Side-chain substitutions in a minibinder against a DUF4198 protein

The target was the DUF4198 domain-containing protein from Omnitrophica bacterium.

Target sequence: MKTFRPLPLILLFVAMPCFSHPHFFKEVRFAFERGSDTDQWISVSHITVPYNEIAAGSLPSGESWHLGFAMLKTGTKMKIGSTEIEAGEYTLNAKRESESDWSLLLLPKGKEGSDNQIHLKGELIDGLENEEHLTIEIHPVGDKEHTQVVLEVRFGPYSIQAPIEK

Starting binder sequence: MTEKEIYKELSEKVKDKKSLEDISAVLNEYEKENGVFMGIRDLIEEEDEDGNVKITFTATVIIPENGDAKDFKIKEVTIIVQ

Predicted complex (target, then binder):
């Protein structure tokens, strides 16, 4: 009779991945005008996935992460990170440029080929207090006048901020 | 996968669950079994005067197409667990 391999190694490995946590679907909508009928809005939605530093470190440079299956939608043409974006639906990804450098990509829904990728110029802030979960926000920034709105993608020590202009 | 199929299967699998944690375990297993990804929104937890729990949520289901994580559809089903 063949004996089984020691259970302790298998149990240790299995025990680590078996704890269940809820994932939430999050949606943020920002309207530049009052009224339920305005087309002057932008939204982003995603699943609230945890940040995994080991998995992030394994992503090769030049590859991208779907950001919890993020979808960006706009009711009107607007500029995001210096790029004009037509009204429509897009998937939003983070591209790993190098070990600690990330950028944002949009892919138009229905035109997901690499020739249709839209690179968004944004500011990367590194070294922030660790964010345990991916979160994507659309919010005004600056002093009391709040003259700029940004798309912000946060995960781990990073914040990637792209300004939004109508 | 259709929303009717998703609703029927998920409703059956969560019908005797009494906590978000137990419901989440069912959803995680459903993800693995069907090659989909899921998130919860519009969660409402209620308790009546006798201590019976009612949990209402919308499951947002991400369905990859053509084996590409960047090409997917979204379907939603609202489930009530009592």
């Amino acid at each position: 009779m063949k004996t089984f391999r020691p259970l302790p190694l298998i149990l240790l490995f299995v025990a680590m991945p078996c704890f269940s946590h809820p994932h939430f679907f999050k949606e943020v909508r920002f309207a530049f005008e009052r009224g339920s009928d305005t087309d002057q809005w932008i939204s982003v939605s995603h699943i609230t996935v945890p940040y995994n530093e080991i998995a992030a470190g394994s992503l090769p440079s030049g590859e991208s992460w779907h950001l919890g299956f993020a979808m960006l939608k706009t009711g009107t043409k607007m500029k995001i990170g210096s790029t004009e974006i037509e009204a429509g639906e897009y998937t939003l990804n983070a591209k790993r440029e190098s070990e600690s450098d990330w950028s944002l990509l949009l892919l138009p829904k229905g035109k997901e080929g690499s020739d249709n990728q839209i690179h968004l110029k944004g500011e990367l802030i590194d070294g922030l207090e660790n964010e345990e979960h991916l979160t994507i926000e659309i919010h005004p920034v600056g002093d009391k006048e709040h003259t700029q709105v940004v798309l912000e993608v946060r995960f781990g020590p990073y914040s990637i901020q792209a300004p939004i202009e109508k | 996968m259709t929303e009717k199929e998703i609703y029927k299967e998920l409703s059956e699998k969560v019908k005797d669950k009494k906590s978000l944690e137990d419901i989440s375990a069912v959803l995680n297993e459903y993800e693995k079994e069907n090659g989909v990804f899921m998130g919860i929104r519009d969660l409402i937890e209620e308790e009546d005067e006798d201590g019976n729990v009612k949990i209402t949520f919308t499951a947002t289901v991400i369905i990859p197409e053509n084996g590409d994580a960047k090409d997917f559809k979204i379907k939603e089903v609202t489930i009530i667990v009592q």

All structures and binding effects described here were computed, not measured.

Round 1 made the substitution F37K in the binder's first strand, where the phenylalanine lay against target F69. Predicted affinity fell, and the starting design remained the incumbent. The variant could not be placed reliably on the target, but trading an aromatic ring for a flexible, charged chain plausibly weakened a hydrophobic contact.

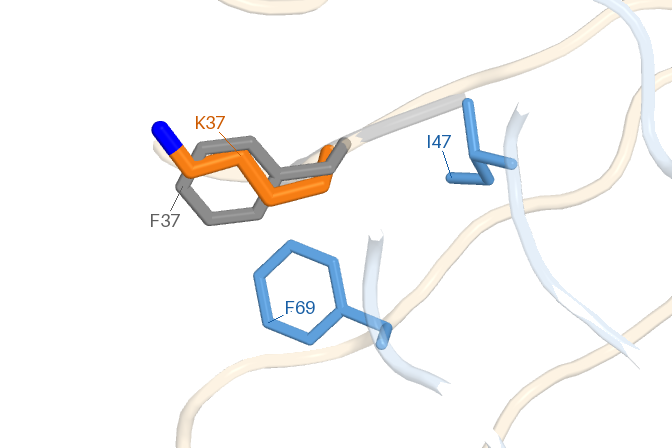
F37K laid onto the earlier pose near target I47 and F69, with the old side chain gray, the new one orange and target residues blue. Here and below, any dashes link polar atoms that lie close in one sampled model; only those that persist from model to model count as bonds in the text.

Round 2 combined S24I+R41V. Binder S24, in the second helix, touched target P22, while R41, in the first strand, rested on target F25. The pair was predicted to bind worse and was dropped. No dependable model of the complex emerged, so the cost could have come from the bulkier isoleucine, the loss of arginine's long reach, or both.

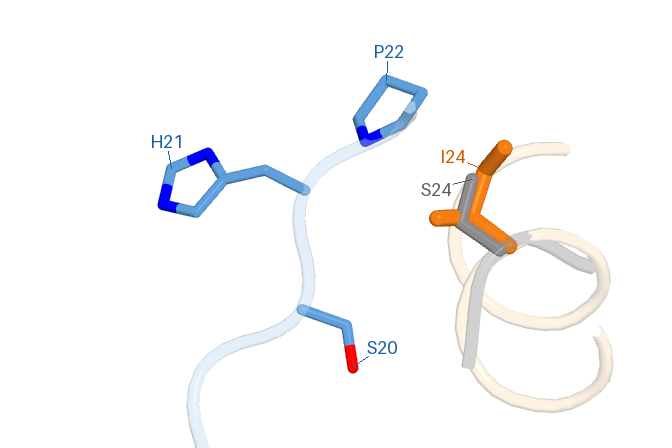
S24I laid onto the earlier pose, with target S20, H21 and P22.

In round 3, M38I changed a first-strand methionine that only grazed target H23 and I47. Predicted affinity rose, and the variant became the incumbent. Isoleucine made the same marginal contacts, so these did not explain the gain. Its beta-branched side chain, which forks close to the backbone, generally suits strands and may have steadied this one.

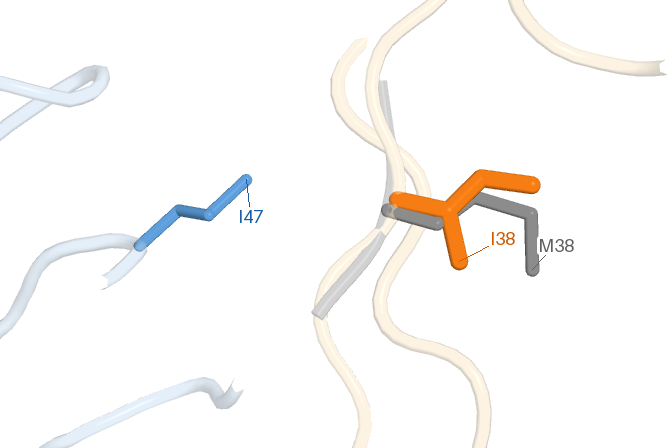
M38I beside target I47.

Round 4 introduced T60V in the third strand, where threonine sat against target F25. This design was predicted to bind better and took over as incumbent. Valine kept the same partner. It has nearly the shape of threonine, with a methyl in place of the hydroxyl, and probably offered the target's ring a more compatible nonpolar surface.

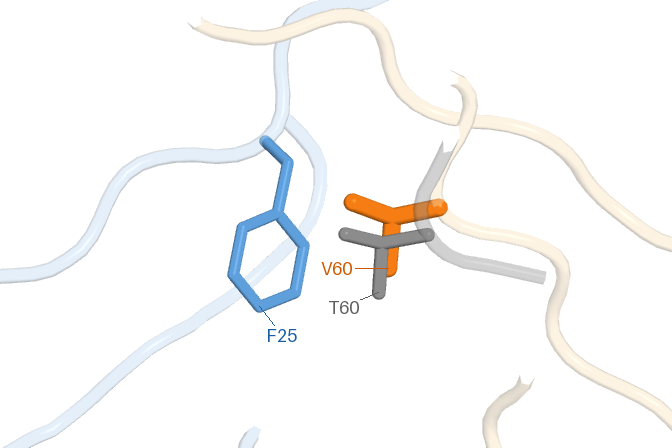
T60V beside target F25.

Further along that strand, round 5 tried I62Y at an isoleucine nestled against target I47 and F69. Predicted affinity fell sharply, so I62 stayed. The variant's position on the target was uncertain. A likely explanation is that a long, rigid ring with a polar tip did not fit a space suited to a compact aliphatic group.

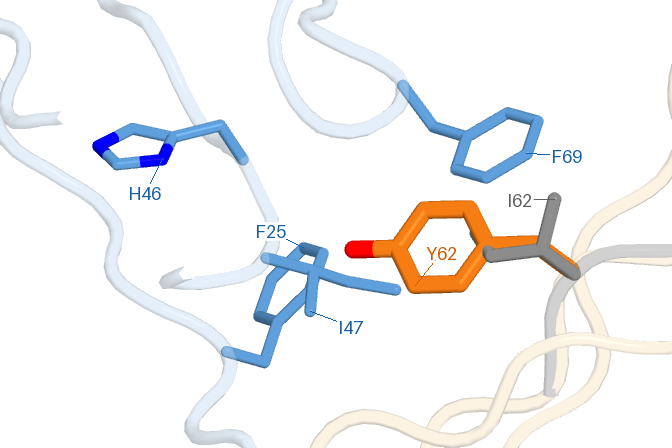
I62Y laid onto the earlier pose, with target F25, H46, I47 and F69.

Round 6 tested I40L in the first strand. The backbone of I40 was hydrogen-bonded to the backbone of target H23 and F25, and its side chain met target F24. Predicted affinity was essentially unchanged, and the incumbent stood. Leucine preserved all these interactions, and binder L43 also settled against target F24. The two isomers appeared to serve about equally well beside this strand pairing.

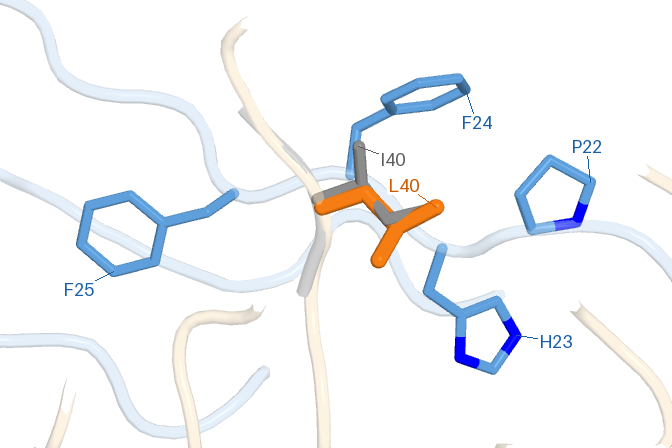
I40L with target P22, H23, F24 and F25.

Round 7 replaced the same isoleucine, with its backbone pairing and its contact with target F24, through I40W. The variant was predicted to bind worse and was set aside. The backbone hydrogen bonds survived, but the packing against F24 disappeared, and binder L20 and S24 lost touch with target P22. The large indole may have nudged the binder's second helix away from the target.

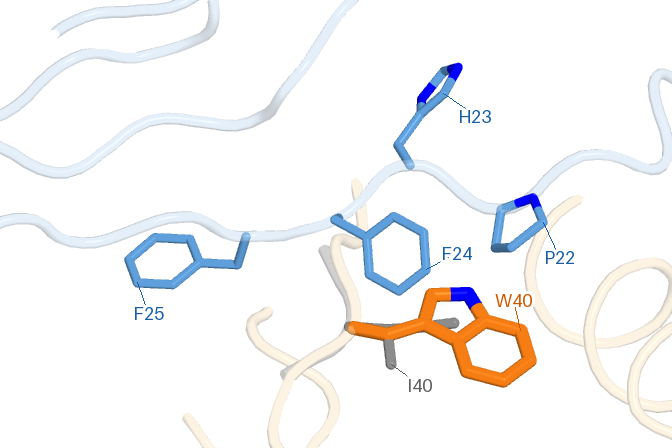
I40W with target P22, H23, F24 and F25.

Next door, round 8 made G39Q at a glycine that lightly brushed target H23, F24, F25 and I47. A large fall in predicted affinity followed, and glycine was retained. No trustworthy bound arrangement was found. With so many target residues close by, there was probably no room for glutamine: a residue can matter through its smallness even when it touches little.

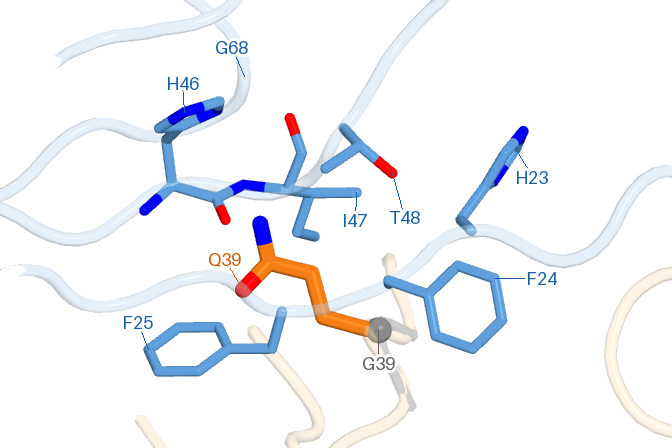
G39Q laid onto the earlier pose, with target H23, F24, F25, H46, I47, T48 and G68.

Round 9 moved to a binder loop with K70N. In the incumbent, the lysine lay against target S64 and N93. Predicted affinity rose, and N70 was carried forward. Asparagine formed hydrogen bonds with target T91 and N93 and sat close against T91, while binder P64 gained contact with target F69. The short amide, able to both donate and accept hydrogen bonds, seemed well matched to these polar strand residues.

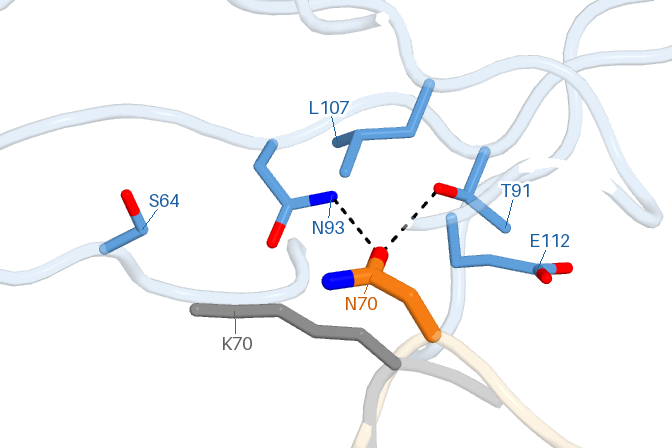
K70N with target S64, T91, N93, L107 and E112.

Round 10 paired F37K+A69I. Binder F37 rested on target F69, and binder A69, in a loop, touched target H66. The combination was predicted to bind better, and both substitutions entered the incumbent. K37 lay along target I47 and F69, presumably using its hydrocarbon stem, and I69 reached target S64 as well as H66. Since F37K alone had lowered predicted affinity, the extra packing by isoleucine is a tempting explanation. However, A69I was never tested alone and the background had changed since round 1, so the gain belongs to the pair.

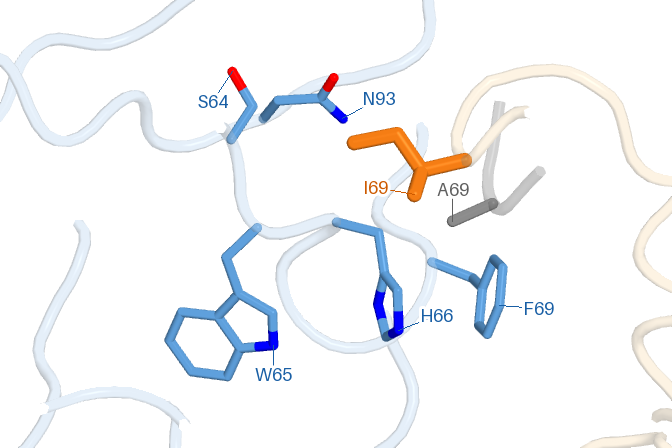
A69I with target S64, W65, H66, F69 and N93.

In round 11, F72Y added a hydroxyl to a fourth-strand residue that contacted target F69, M71 and T91 and made a backbone hydrogen bond to target K109. Predicted affinity fell, leaving the incumbent in place. Tyrosine hydrogen-bonded to the backbone of target F69 and still touched F69 and M71, but lost T91 and K109. Binder I69 also left target S64, and binder D68 came near the like-charged target E112. Accommodating the hydroxyl apparently cost more than the new bond returned.

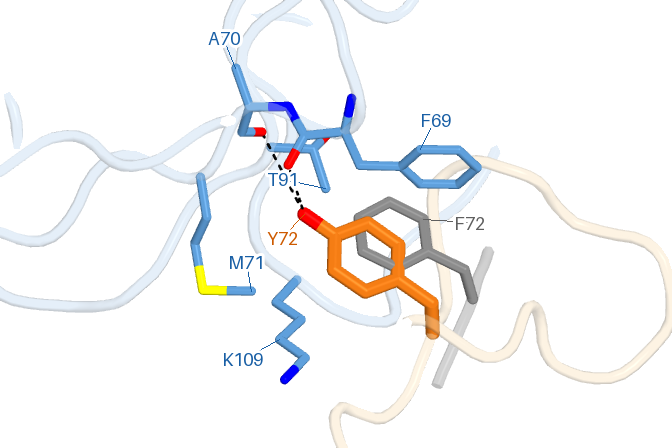
F72Y with target F69, A70, M71, T91 and K109.

Round 12 tried L43Y at a loop leucine that only skimmed target F24. Predicted affinity held about level, and the substitution was not kept. Tyrosine found no consistent partner on the target, suggesting that this position at the rim contributed little with either side chain.

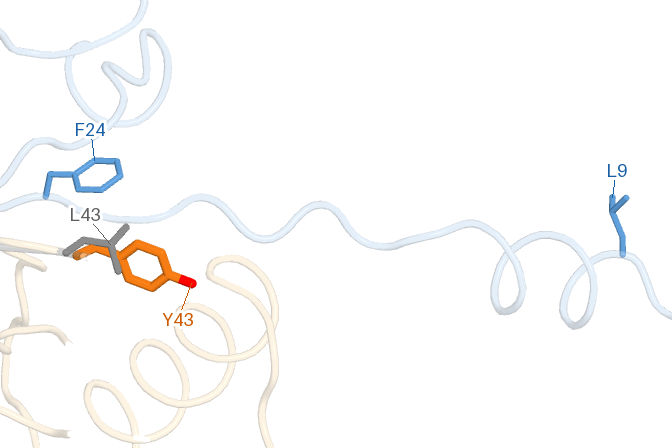
L43Y with target L9 and F24.

Round 13 made N70L, replacing the loop asparagine that hydrogen-bonded to target T91 and N93 and leaned on T91 and L107. The design was predicted to bind far worse and was discarded. Leucine made only glancing contact with those residues and target E112, while binder P64 lost target F69 and binder I69 lost target S64. Leucine resembles asparagine in size, but its side chain cannot form hydrogen bonds, which had probably held this loop in position.

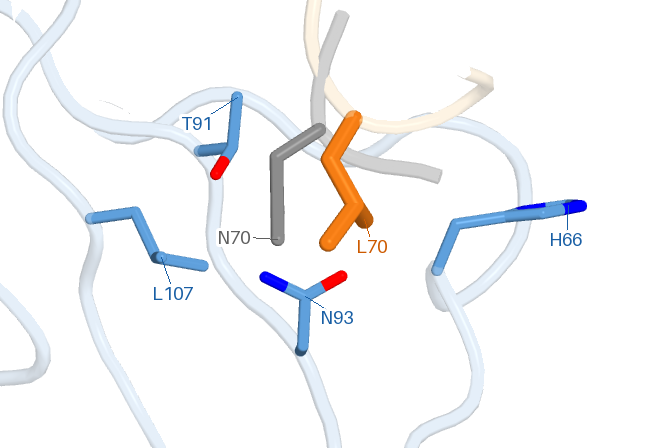
N70L with target H66, T91, N93 and L107.

Round 14 reversed two charges with E47K+K54E. Binder E47, in the second strand, paired its backbone with that of target R5 and touched target L7, and binder K54, in the third strand, met target F4. There was no appreciable change in predicted affinity, and the incumbent stayed. Neither new residue held a persistent target contact, which suggested that these interactions with the target's N-terminal segment were worth little.

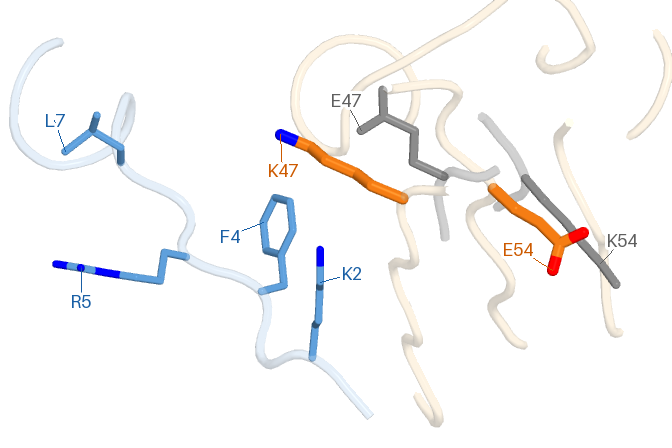
E47K+K54E with target K2, F4, R5 and L7.

In round 15, A25T altered a second-helix alanine just within reach of target S20. The variant was predicted to bind about as well as the incumbent and was not adopted. Threonine stayed equally peripheral, so its hydroxyl presumably had nothing useful to engage.

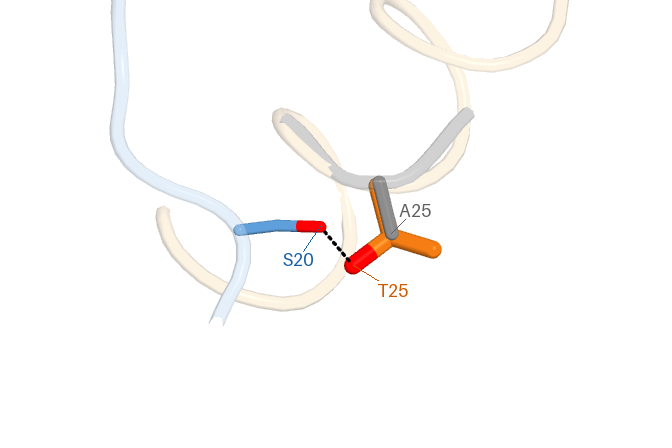
A25T beside target S20.

Round 16 tested F72L, removing the ring that sat among target F69, M71 and T91. Predicted affinity fell, and F72 was retained. Leucine touched the same residues but lacked the backbone hydrogen bond to target K109. Binder I62, I69 and I74 gained contacts with target F25, F69 and M71, respectively, while binder I69 no longer pressed on target S64, nor N70 on target T91. The smaller side chain seemed to let the interface shift into a less favorable fit despite the added contacts.

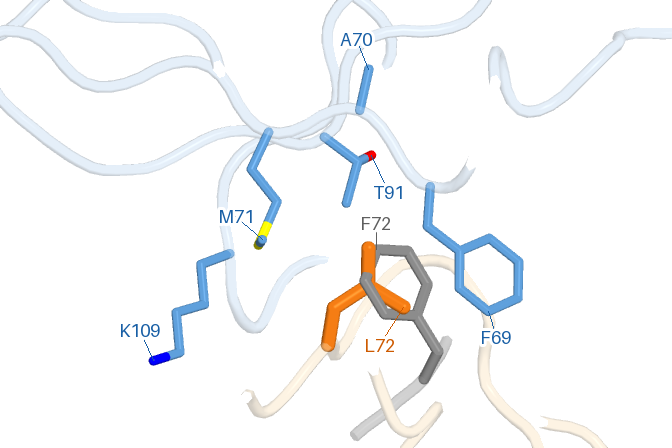
F72L with target F69, A70, M71, T91 and K109.

Round 17 applied V60L to the third-strand valine facing target F25. This variant was predicted to bind worse, so valine remained. Leucine still met F25, and the contacts alone gave no reason for the loss. Its extra length or weaker preference for strands may have been responsible.

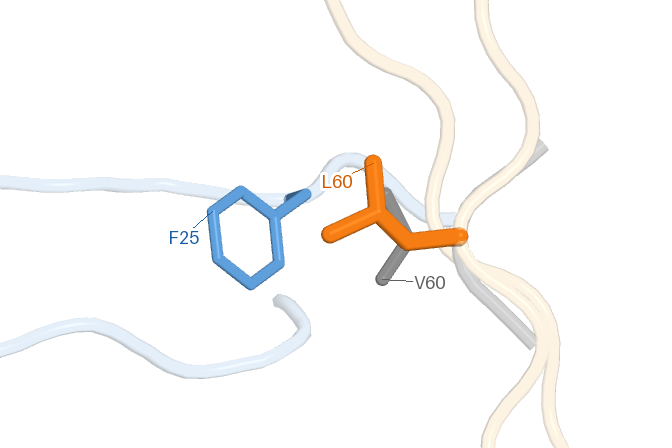
V60L beside target F25.

Round 18 introduced N70I at the asparagine bonded to target T91 and N93 and adjoining target L107. Predicted affinity fell steeply, and the incumbent was unchanged. The complex could not be modelled with confidence, but the result echoed N70L: a hydrophobic side chain apparently could not stand in for the amide's hydrogen bonds.

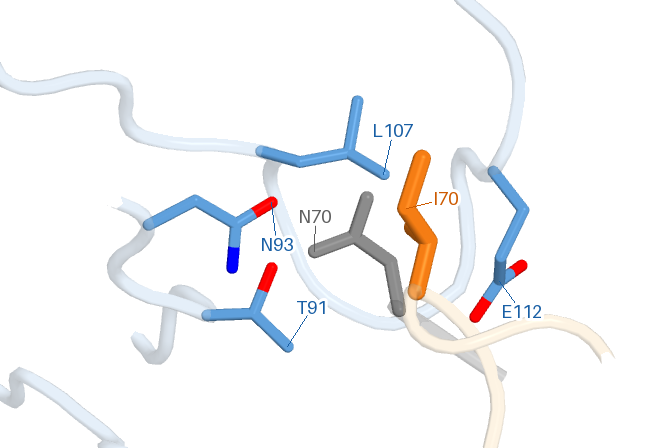
N70I laid onto the earlier pose, with target T91, N93, L107 and E112.

The best design overall was the incumbent from round 10, carrying F37K+M38I+T60V+A69I+K70N. It was predicted to bind far better than the start, and its interface was modelled with confidence.

Final binder sequence: MTEKEIYKELSEKVKDKKSLEDISAVLNEYEKENGVKIGIRDLIEEEDEDGNVKITFTAVVIIPENGDINDFKIKEVTIIVQ

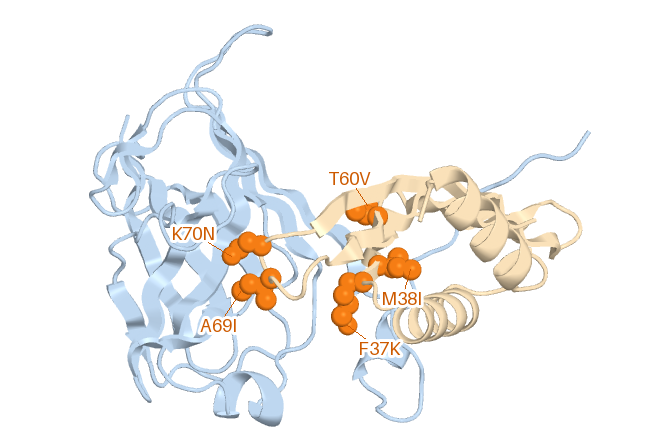
The whole final complex, with the target pale blue, the binder pale orange and side chains that differ from the start as orange spheres.

For this target, the predictions favored a binder whose first strand paired with the backbone of target H23 and F25, surrounded by closely sized nonpolar side chains. On the binder, that meant isoleucine at 38, glycine at 39, isoleucine or leucine at 40, valine at 60 against target F25, and isoleucine at 62 against target I47 and F69. Added bulk at 39, 40, 60 or 62 was disfavored, as was S24I+R41V beside target P22 and F25.

At the neighboring patch, the predictions favored asparagine at binder position 70 for hydrogen bonds to target T91 and N93, and phenylalanine at 72 against target F69, M71 and T91. Binder I69 and K37 were favorable together, though K37 alone in the starting design was not. The substitutions tried at binder positions 25, 43, 47 and 54 made little difference. Tyrosine and leucine were poorer choices at 72, and the changes most worth avoiding, judged by predicted affinity, were glutamine at 39, tyrosine at 62 and an aliphatic side chain at 70.